Designing a minibinder against dihydrofolate reductase

The target is dihydrofolate reductase from Neoptera.

Target sequence: MVLKFNVIAAVCEGGGIGANGTLPWKLKNEMAYFTKMTSKLPPGTEGKRNVVIMGRKTWDSIPLKYRPLQNRINVVISSTMESNDNSKDVMVFRSLSSALSALEMPPYSDFCADVWLIGGAALYTESLELPSCHRLYITKILKKFDCDTFFPPIPNRFTTIKVEDVPEEKQTENGIDYEYKVYEAASSP

Starting binder sequence: MSDKEILEIKILLKFIPKNFIILVIERYGKEKAIKMLKKQYKHLKSKGVKPNPKNVKFVEEILK

Predicted structure:
Amino acid sequence: MVLKFNVIAAVCEGGGIGANGTLPWKLKNEMAYFTKMTSKLPPGTEGKRNVVIMGRKTWDSIPLKYRPLQNRINVVISSTMESNDNSKDVMVFRSLSSALSALEMPPYSDFCADVWLIGGAALYTESLELPSCHRLYITKILKKFDCDTFFPPIPNRFTTIKVEDVPEEKQTENGIDYEYKVYEAASSP
Amino acid sequence: MSDKEILEIKILLKFIPKNFIILVIERYGKEKAIKMLKKQYKHLKSKGVKPNPKNVKFVEEILK
């Protein structure tokens, strides 16, 4: 019983994913795509919600009025964050491994559908080493930005696939070109 | 709520967030929820998961 999860990230030329705790770009349509993909429930999971797993820095980067991310169970990986607030939509675990171990069993599995890892860099690096990492949903931003955090190199076991709900054509917003790419791990458990 | 149930909830709170325990109780009722959460606790222990220090501190502050 091994829980599979997906990774989602927007990555600019050079591998950058952020600067000074925020995004160096402002792409509303890309953010809408993020929300759509992480919120879309698989068939047969009515009454459940998808999970978004993030590090504390990523959690802190979400403006207070938009967090927890709506319609998703928010899991924050942190050794320092308080875990017992009144929100039913926020859970705190000390490690990615403990979060994944909890999510694979009832009662967590009764409330949770797909699992999406949404950053930051340390969690991306850890997640790509796990055999349970299934797909990488990567927005390739075709411009270089000054970044201080980076997405790790994609391991060779991941190959590009086509997904019906993911546009294949180049996108343009605010003078910035970007493409949606999906990678899938080789079918080895 | 019995003294045994209170003790069991204190142990569970060290591993499982309060908000999730409440959610499971709301869905399944107290008796079934505690049984399910104890299975989850045993699963986490078998995987080597340690109690969350912040949950431990929370339990000590709230349930004294």
């Amino acid at each position: 019983m091994v829980l599979k999860f997906n990774v989602i990230a927007a990555v600019c030329e050079g591998g950058g994913i952020g600067a000074n705790g925020t995004l160096p770009w402002k792409l509303k349509n890309e953010m809408a795509y993020f929300t759509k993909m992480t919120s879309k429930l698989p068939p047969g999971t009515e009454g459940k919600r998808n999970v978004v797993i993030m590090g504390r820095k990523t959690w802190d980067s979400i403006p207070l009025k938009y967090r927890p991310l709506q319609n998703r169970i928010n899991v924050v990986i942190s050794s320092t964050m308080e875990s017992n607030d009144n929100s039913k939509d926020v859970m705190v675990f000390r490690s990615l491994s403990s979060a994944l171990s909890a999510l694979e069993m009832p009662p967590y599995s009764d409330f949770c559908a797909d699992v999406w890892l949404i950053g930051g860099a340390a969690l991306y690096t850890e997640s790509l080493e796990l055999p349970s990492c299934h797909r990488l949903y990567i927005t390739k931003i075709l411009k270089k930005f000054d970044c201080d955090t980076f997405f790790p190199p994609i391991p060779n076991r991941f190959t590009t696939i086509k997904v019906e709900d993911v546009p294949e054509e180049k996108q343009t917003e605010n003078g910035i070109d970007y493409e949606y790419k999906v990678y899938e791990a080789a079918s080895s458990p | 709520m019995s003294d045994k149930e209170i003790l069991e909830i204190k142990i569970l709170l060290k591993f499982i967030p309060k908000n999730f325990i409440i959610l499971v109780i709301e869905r399944y009722g107290k008796e079934k929820a505690i049984k399910m959460l104890k299975k989850q606790y045993k699963h986490l222990k078998s995987k080597g998961v340690k109690p969350n220090p912040k949950n431990v501190k929370f339990v000590e502050e709230i349930l004294k």

All structures and binding effects described here are predicted by computation, and none has been measured.

What happens when the starting binder, the first reference, takes K18E, L23F and E26P together? The predicted effect is negative. In binder helix 2, K18 makes a backbone hydrogen bond to target N84, L23 rests against target F111, and E26 has no steady partner. The variant cannot be placed reliably on the target. Proline may disrupt the helix, but the charge reversal or the bulkier ring could also matter.

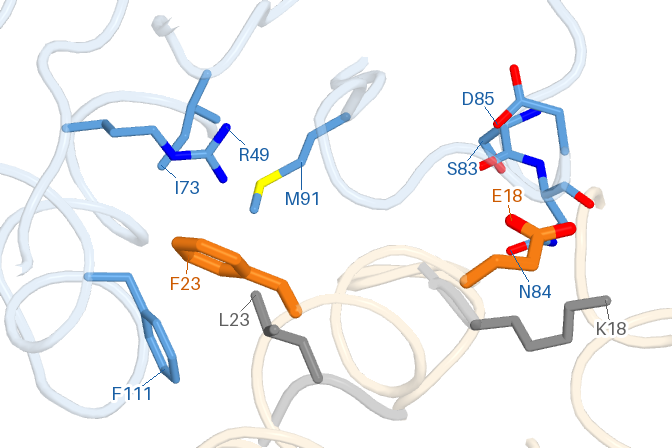
L23F and K18E are overlaid on the reference pose near target N84, D85 and F111, with old side chains in gray, new ones in orange and target residues in blue. Only one of the repeated predictions is pictured each time, with dashes for its possible hydrogen bonds; the discussion ignores those that don't recur across predictions.

What does H43K do? Computed binding goes down sharply. H43, in binder helix 3, hydrogen-bonds to target E104 and the backbone of S101 while lying against E104 and M105. With lysine, no convincing complex emerges. Although lysine could pair with glutamate, its flexible chain probably cannot replace a compact ring that both packs and hydrogen-bonds.

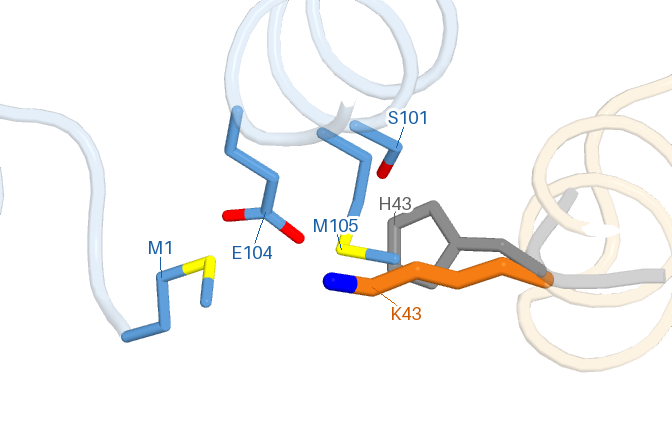
H43K is overlaid on the reference pose beside target S101, E104 and M105.

How does P51Q fare? It brings a predicted loss. P51 sits in a binder loop and only grazes target R94, yet glutamine leaves the binding arrangement uncertain. So faint a contact explains little, and proline's rigidity may instead help shape the loop.

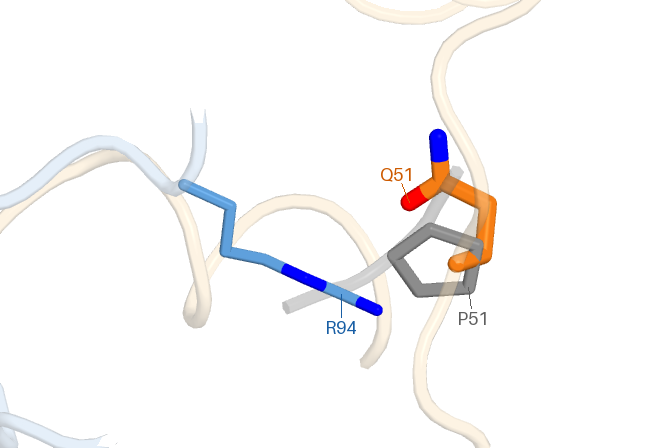
P51Q is shown with target R94.

Does I62E change anything? Predicted affinity is higher, and this variant becomes the reference. Neither side chain at this position in binder helix 4 keeps contact with the target. Elsewhere, binder K47 settles against target S101, while binder P53 leaves target R94. These shifts do not clearly explain the gain.

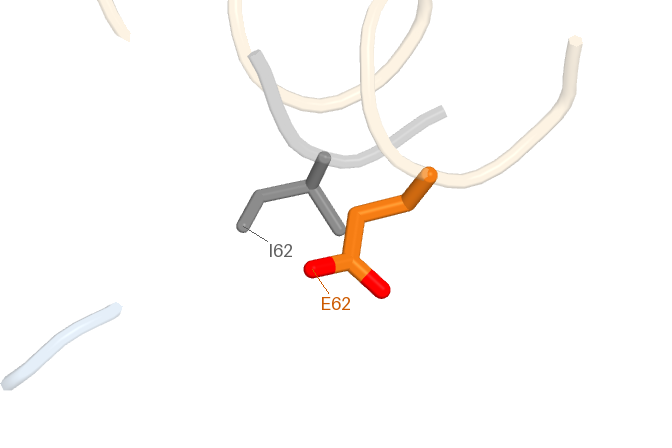
I62E is shown with no target residue close enough to draw.

What follows from V49S? The result is a large predicted loss. V49, in a binder loop, leans on target S98, and the serine variant has no well-defined placement. Valine's branched, nonpolar side chain probably supplies packing that a small hydroxyl-bearing one cannot, even against a polar partner.

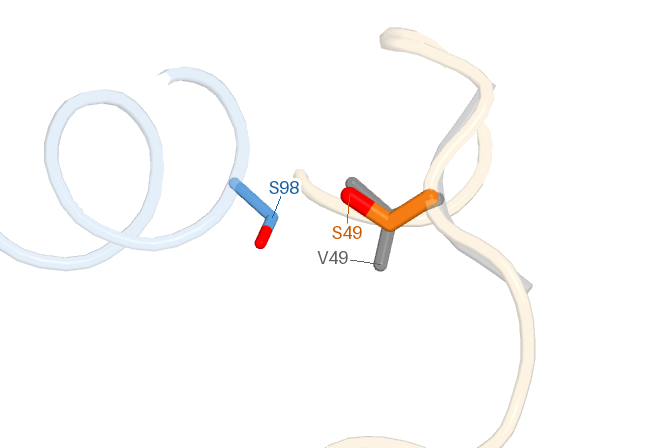
V49S is shown next to target S98.

How does R27K compare with the reference? Computed binding goes down. R27, in binder helix 2, hydrogen-bonds to the backbone of target D110 and lies against F111. Lysine keeps the charge and the F111 contact but loses the hydrogen bond, which suggests that arginine's longer reach and extra donors are useful here.

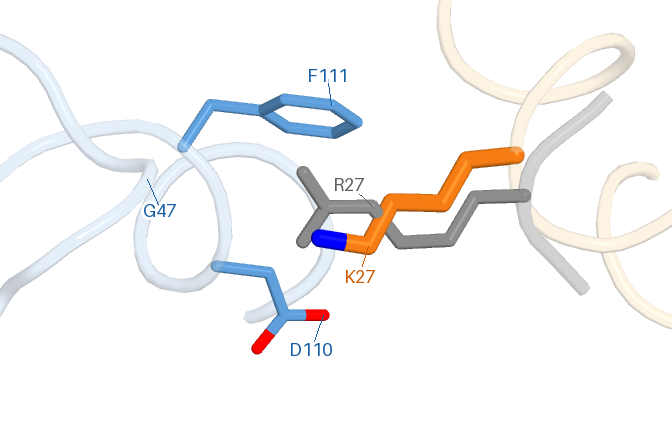
R27K appears with target G47, D110 and F111.

What if F20L, Q40I and K54R are combined? Predicted affinity is much lower. Binder F20, in helix 2, nestles among target M91, P107, Y108 and F111. Binder Q40, in helix 3, hydrogen-bonds to the target backbone at A102, M105 and P106, and binder K54, in helix 4, touches target E82. No dependable complex is found for the variant. Taking an aromatic ring out of a hydrophobic cluster is a plausible cause, as is crowding by isoleucine, but their effects cannot be separated.

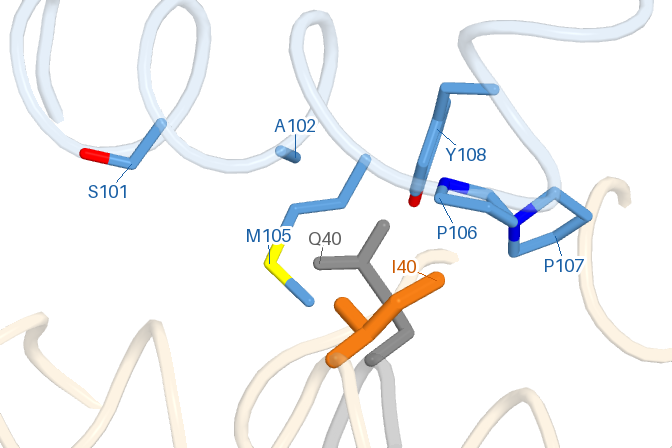
Q40I is shown among target A102, M105, P106, P107 and Y108.

What about F15S, Q40L and F58K? Computed binding goes up sharply, and all three mutations enter the reference. In binder helix 1, F15 has no steady partner, whereas S15 makes a backbone hydrogen bond to target S83. Binder L40 gives up glutamine's hydrogen bonds and fits against target A102, M105 and Y108, a largely nonpolar patch that plausibly suits leucine. In helix 4, binder F58 only brushes target N84, while K58 forms a salt bridge with target E82.

Other contacts shift too. Binder N19 gains a hydrogen bond to the backbone of target N86, binder V24 and Y28 gain packing against target F111 and D110 respectively, and binder L37 loses touch with target P107. No single mutation can be given the credit.

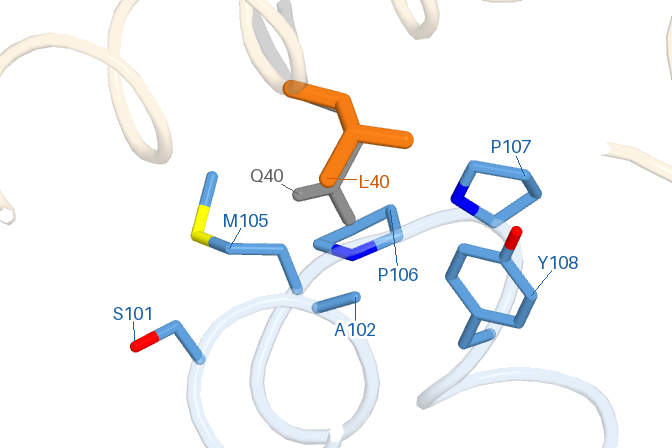
Q40L is shown among target A102, M105, P106, P107 and Y108.

What is the effect of V59L? The predicted effect is strongly negative. Neither residue at this site in binder helix 4 steadily touches the target. Even so, binder S15 loses its hydrogen bond to target S83 and binder N52 leaves target R94, although binder L37 regains target P107. The larger side chain may alter how the binder's helices sit together.

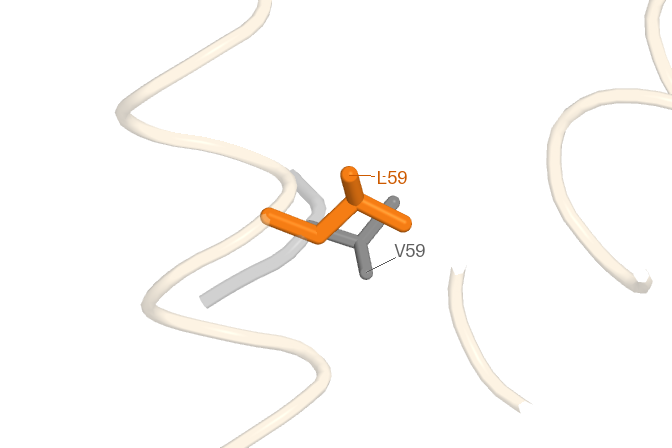
V59L is shown without target residues, as none lies close enough.

How do L23H, V24I and L44V perform together? They produce a large predicted loss. In the reference, binder L23 meets target K88 and F111, binder V24 meets target P107 and F111, and binder L44, in helix 3, meets target S101 and A102. The variant's position on the target is unresolved. Added polarity at 23, added bulk at 24 or shorter reach at 44 could each spoil the fit.

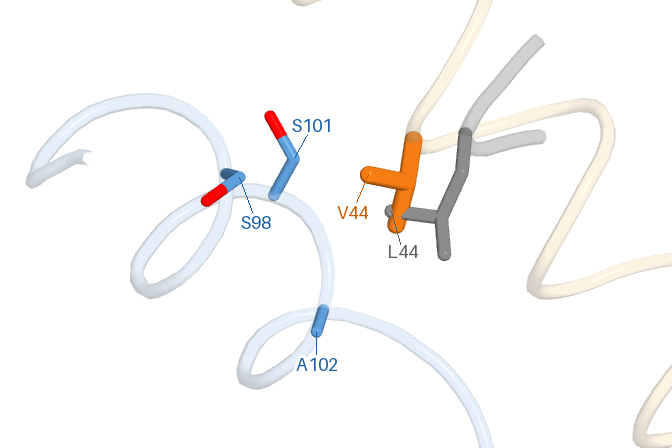
L44V appears beside target S98, S101 and A102.

What does L40I do on its own? Predicted affinity is far lower. Binder L40 fits against target A102, M105 and Y108, but isoleucine yields no trustworthy complex. The two are isomers and both hydrophobic, so shape is the likely cause. Isoleucine branches next to the backbone, which may crowd the helix or miss the patch.

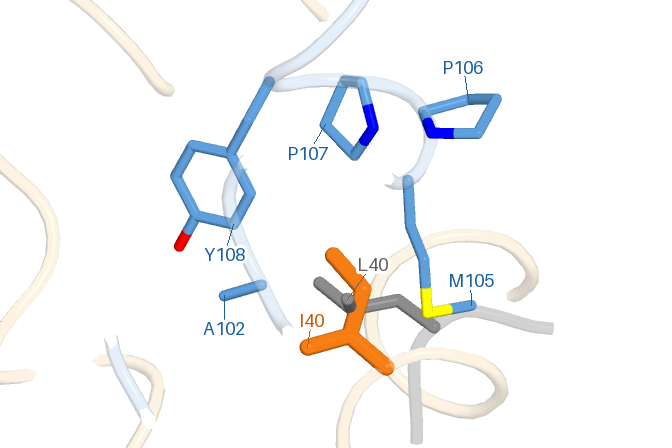
L40I is shown with target A102, M105, P106, P107 and Y108.

Where do R27K, L37F and K39N lead? They give a predicted gain and are carried into the reference. In binder helix 3, F37 reaches target P107, which L37 does not steadily touch, and N39 only skims target M105, as K39 does. Binder K27 again keeps target F111 but loses the hydrogen bond to D110. Target K88 gains contact with binder F20 and loses it with binder L23. Aromatic rings pack well against proline, so F37 is a plausible contributor, though it is not tested alone. Given its earlier result, R27K may simply be outweighed.

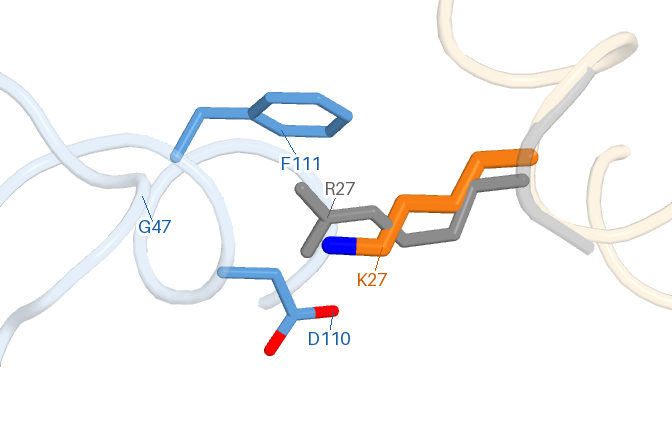
R27K is drawn near target G47, D110 and F111.

What comes of P17I, N39K and K54W? Computed binding goes down steeply. P17, in a binder loop, rests on target M91, while binder N39 and K54 make only glancing contact with target M105 and E82 respectively. The variant has no clear binding arrangement. Losing proline may loosen the loop before helix 2, but the bulky tryptophan or the restored lysine could also contribute.

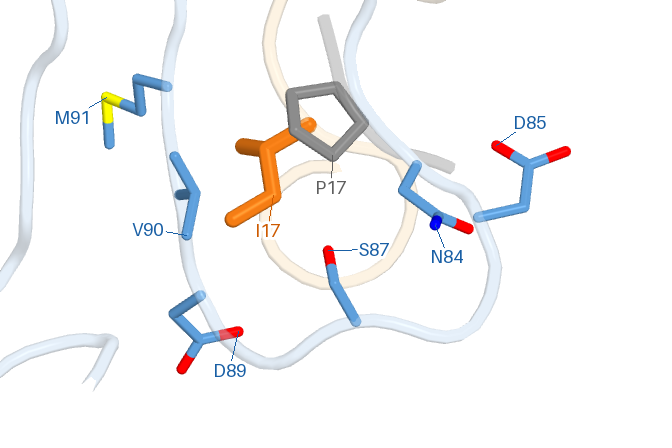
P17I is shown near target N84, D85, S87 and M91.

How does the binder respond to L44P? The predicted loss is large. Binder L44 lies against target S101 and A102, and with proline the complex is no longer reliably modelled. Proline lacks both leucine's reach and the backbone NH that a helix uses, so it probably removes packing and distorts helix 3.

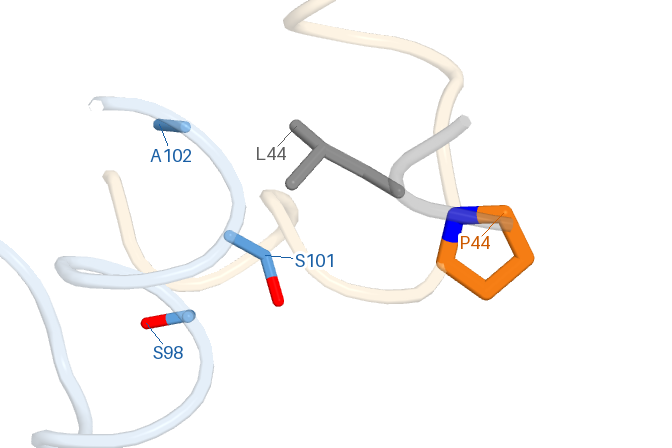
L44P is drawn with target S98, S101 and A102.

What happens with N19D, L23M and V24Q? The predicted effect is strongly negative. Binder D19 still touches target N86 and K88, but lacks the hydrogen bonds that N19 makes to the target backbone at D85 and N86. Binder M23 meets target K88 instead of F111, and binder Q24 keeps target P107 but loses F111. Binder K27 and Y28 also lose their packing against target F111 and D110 respectively. Helix 2 appears to lose both its polar anchor and much of its hydrophobic grip.

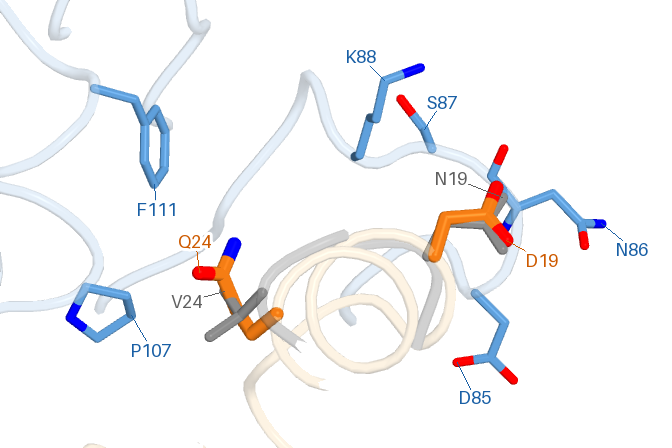
N19D and V24Q appear with target D85, N86, K88, P107 and F111.

How do L40I, H43Q and L44F fare as a set? Predicted affinity is much lower. In the reference, these positions in binder helix 3 together cover target S101, A102, E104, M105 and Y108, and the variant cannot be placed with any certainty. L40I is already harmful alone, so this result says little about glutamine at 43 or phenylalanine at 44.

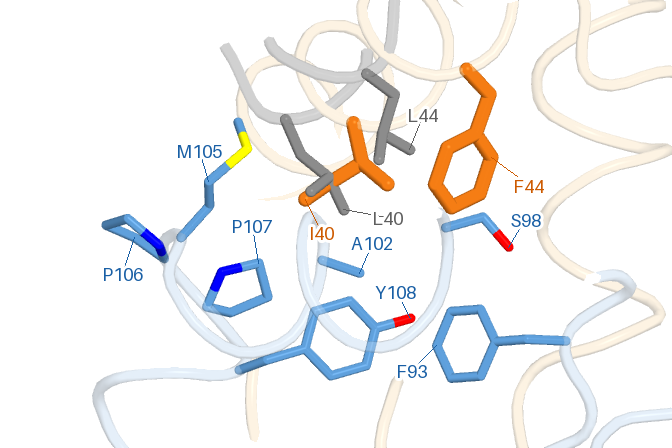
L40I and L44F are shown near target S98, A102, M105 and Y108.

The best design overall carries F15S, R27K, L37F, K39N, Q40L, F58K and I62E, and its predicted affinity is far higher than that of the starting binder.

Best binder sequence: MSDKEILEIKILLKSIPKNFIILVIEKYGKEKAIKMFKNLYKHLKSKGVKPNPKNVKKVEEELK

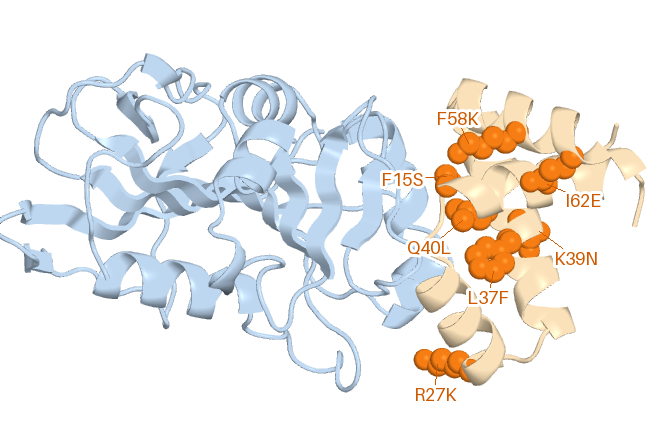
The whole final complex is shown with the target in pale blue, the binder in pale orange and the side chains that differ from the start as orange spheres.

The predictions favor a binder that covers the target's nonpolar surface with closely fitted side chains from helices 2 and 3. Aromatic F20 sits among target M91, P107, Y108 and F111, supported by the binder's aliphatic L23 and V24, while binder F37 adds a ring against target P107. Along target S101 to M105, the preferred binder residues are leucine rather than isoleucine at 40, a histidine that packs and hydrogen-bonds at 43, and leucine at 44.

Around this core, the favored design makes polar contacts. Binder S15, K18 and N19 hydrogen-bond to the target loop from S83 to N86, binder Y28 hydrogen-bonds to target D110, and positively charged binder K58 pairs with target E82. The predictions also favor keeping binder V49, P51 and V59, although the latter two have little or no target contact. They argue against proline within the contacting helices, polar replacements at nonpolar packing positions, and treating similar hydrophobic side chains as interchangeable.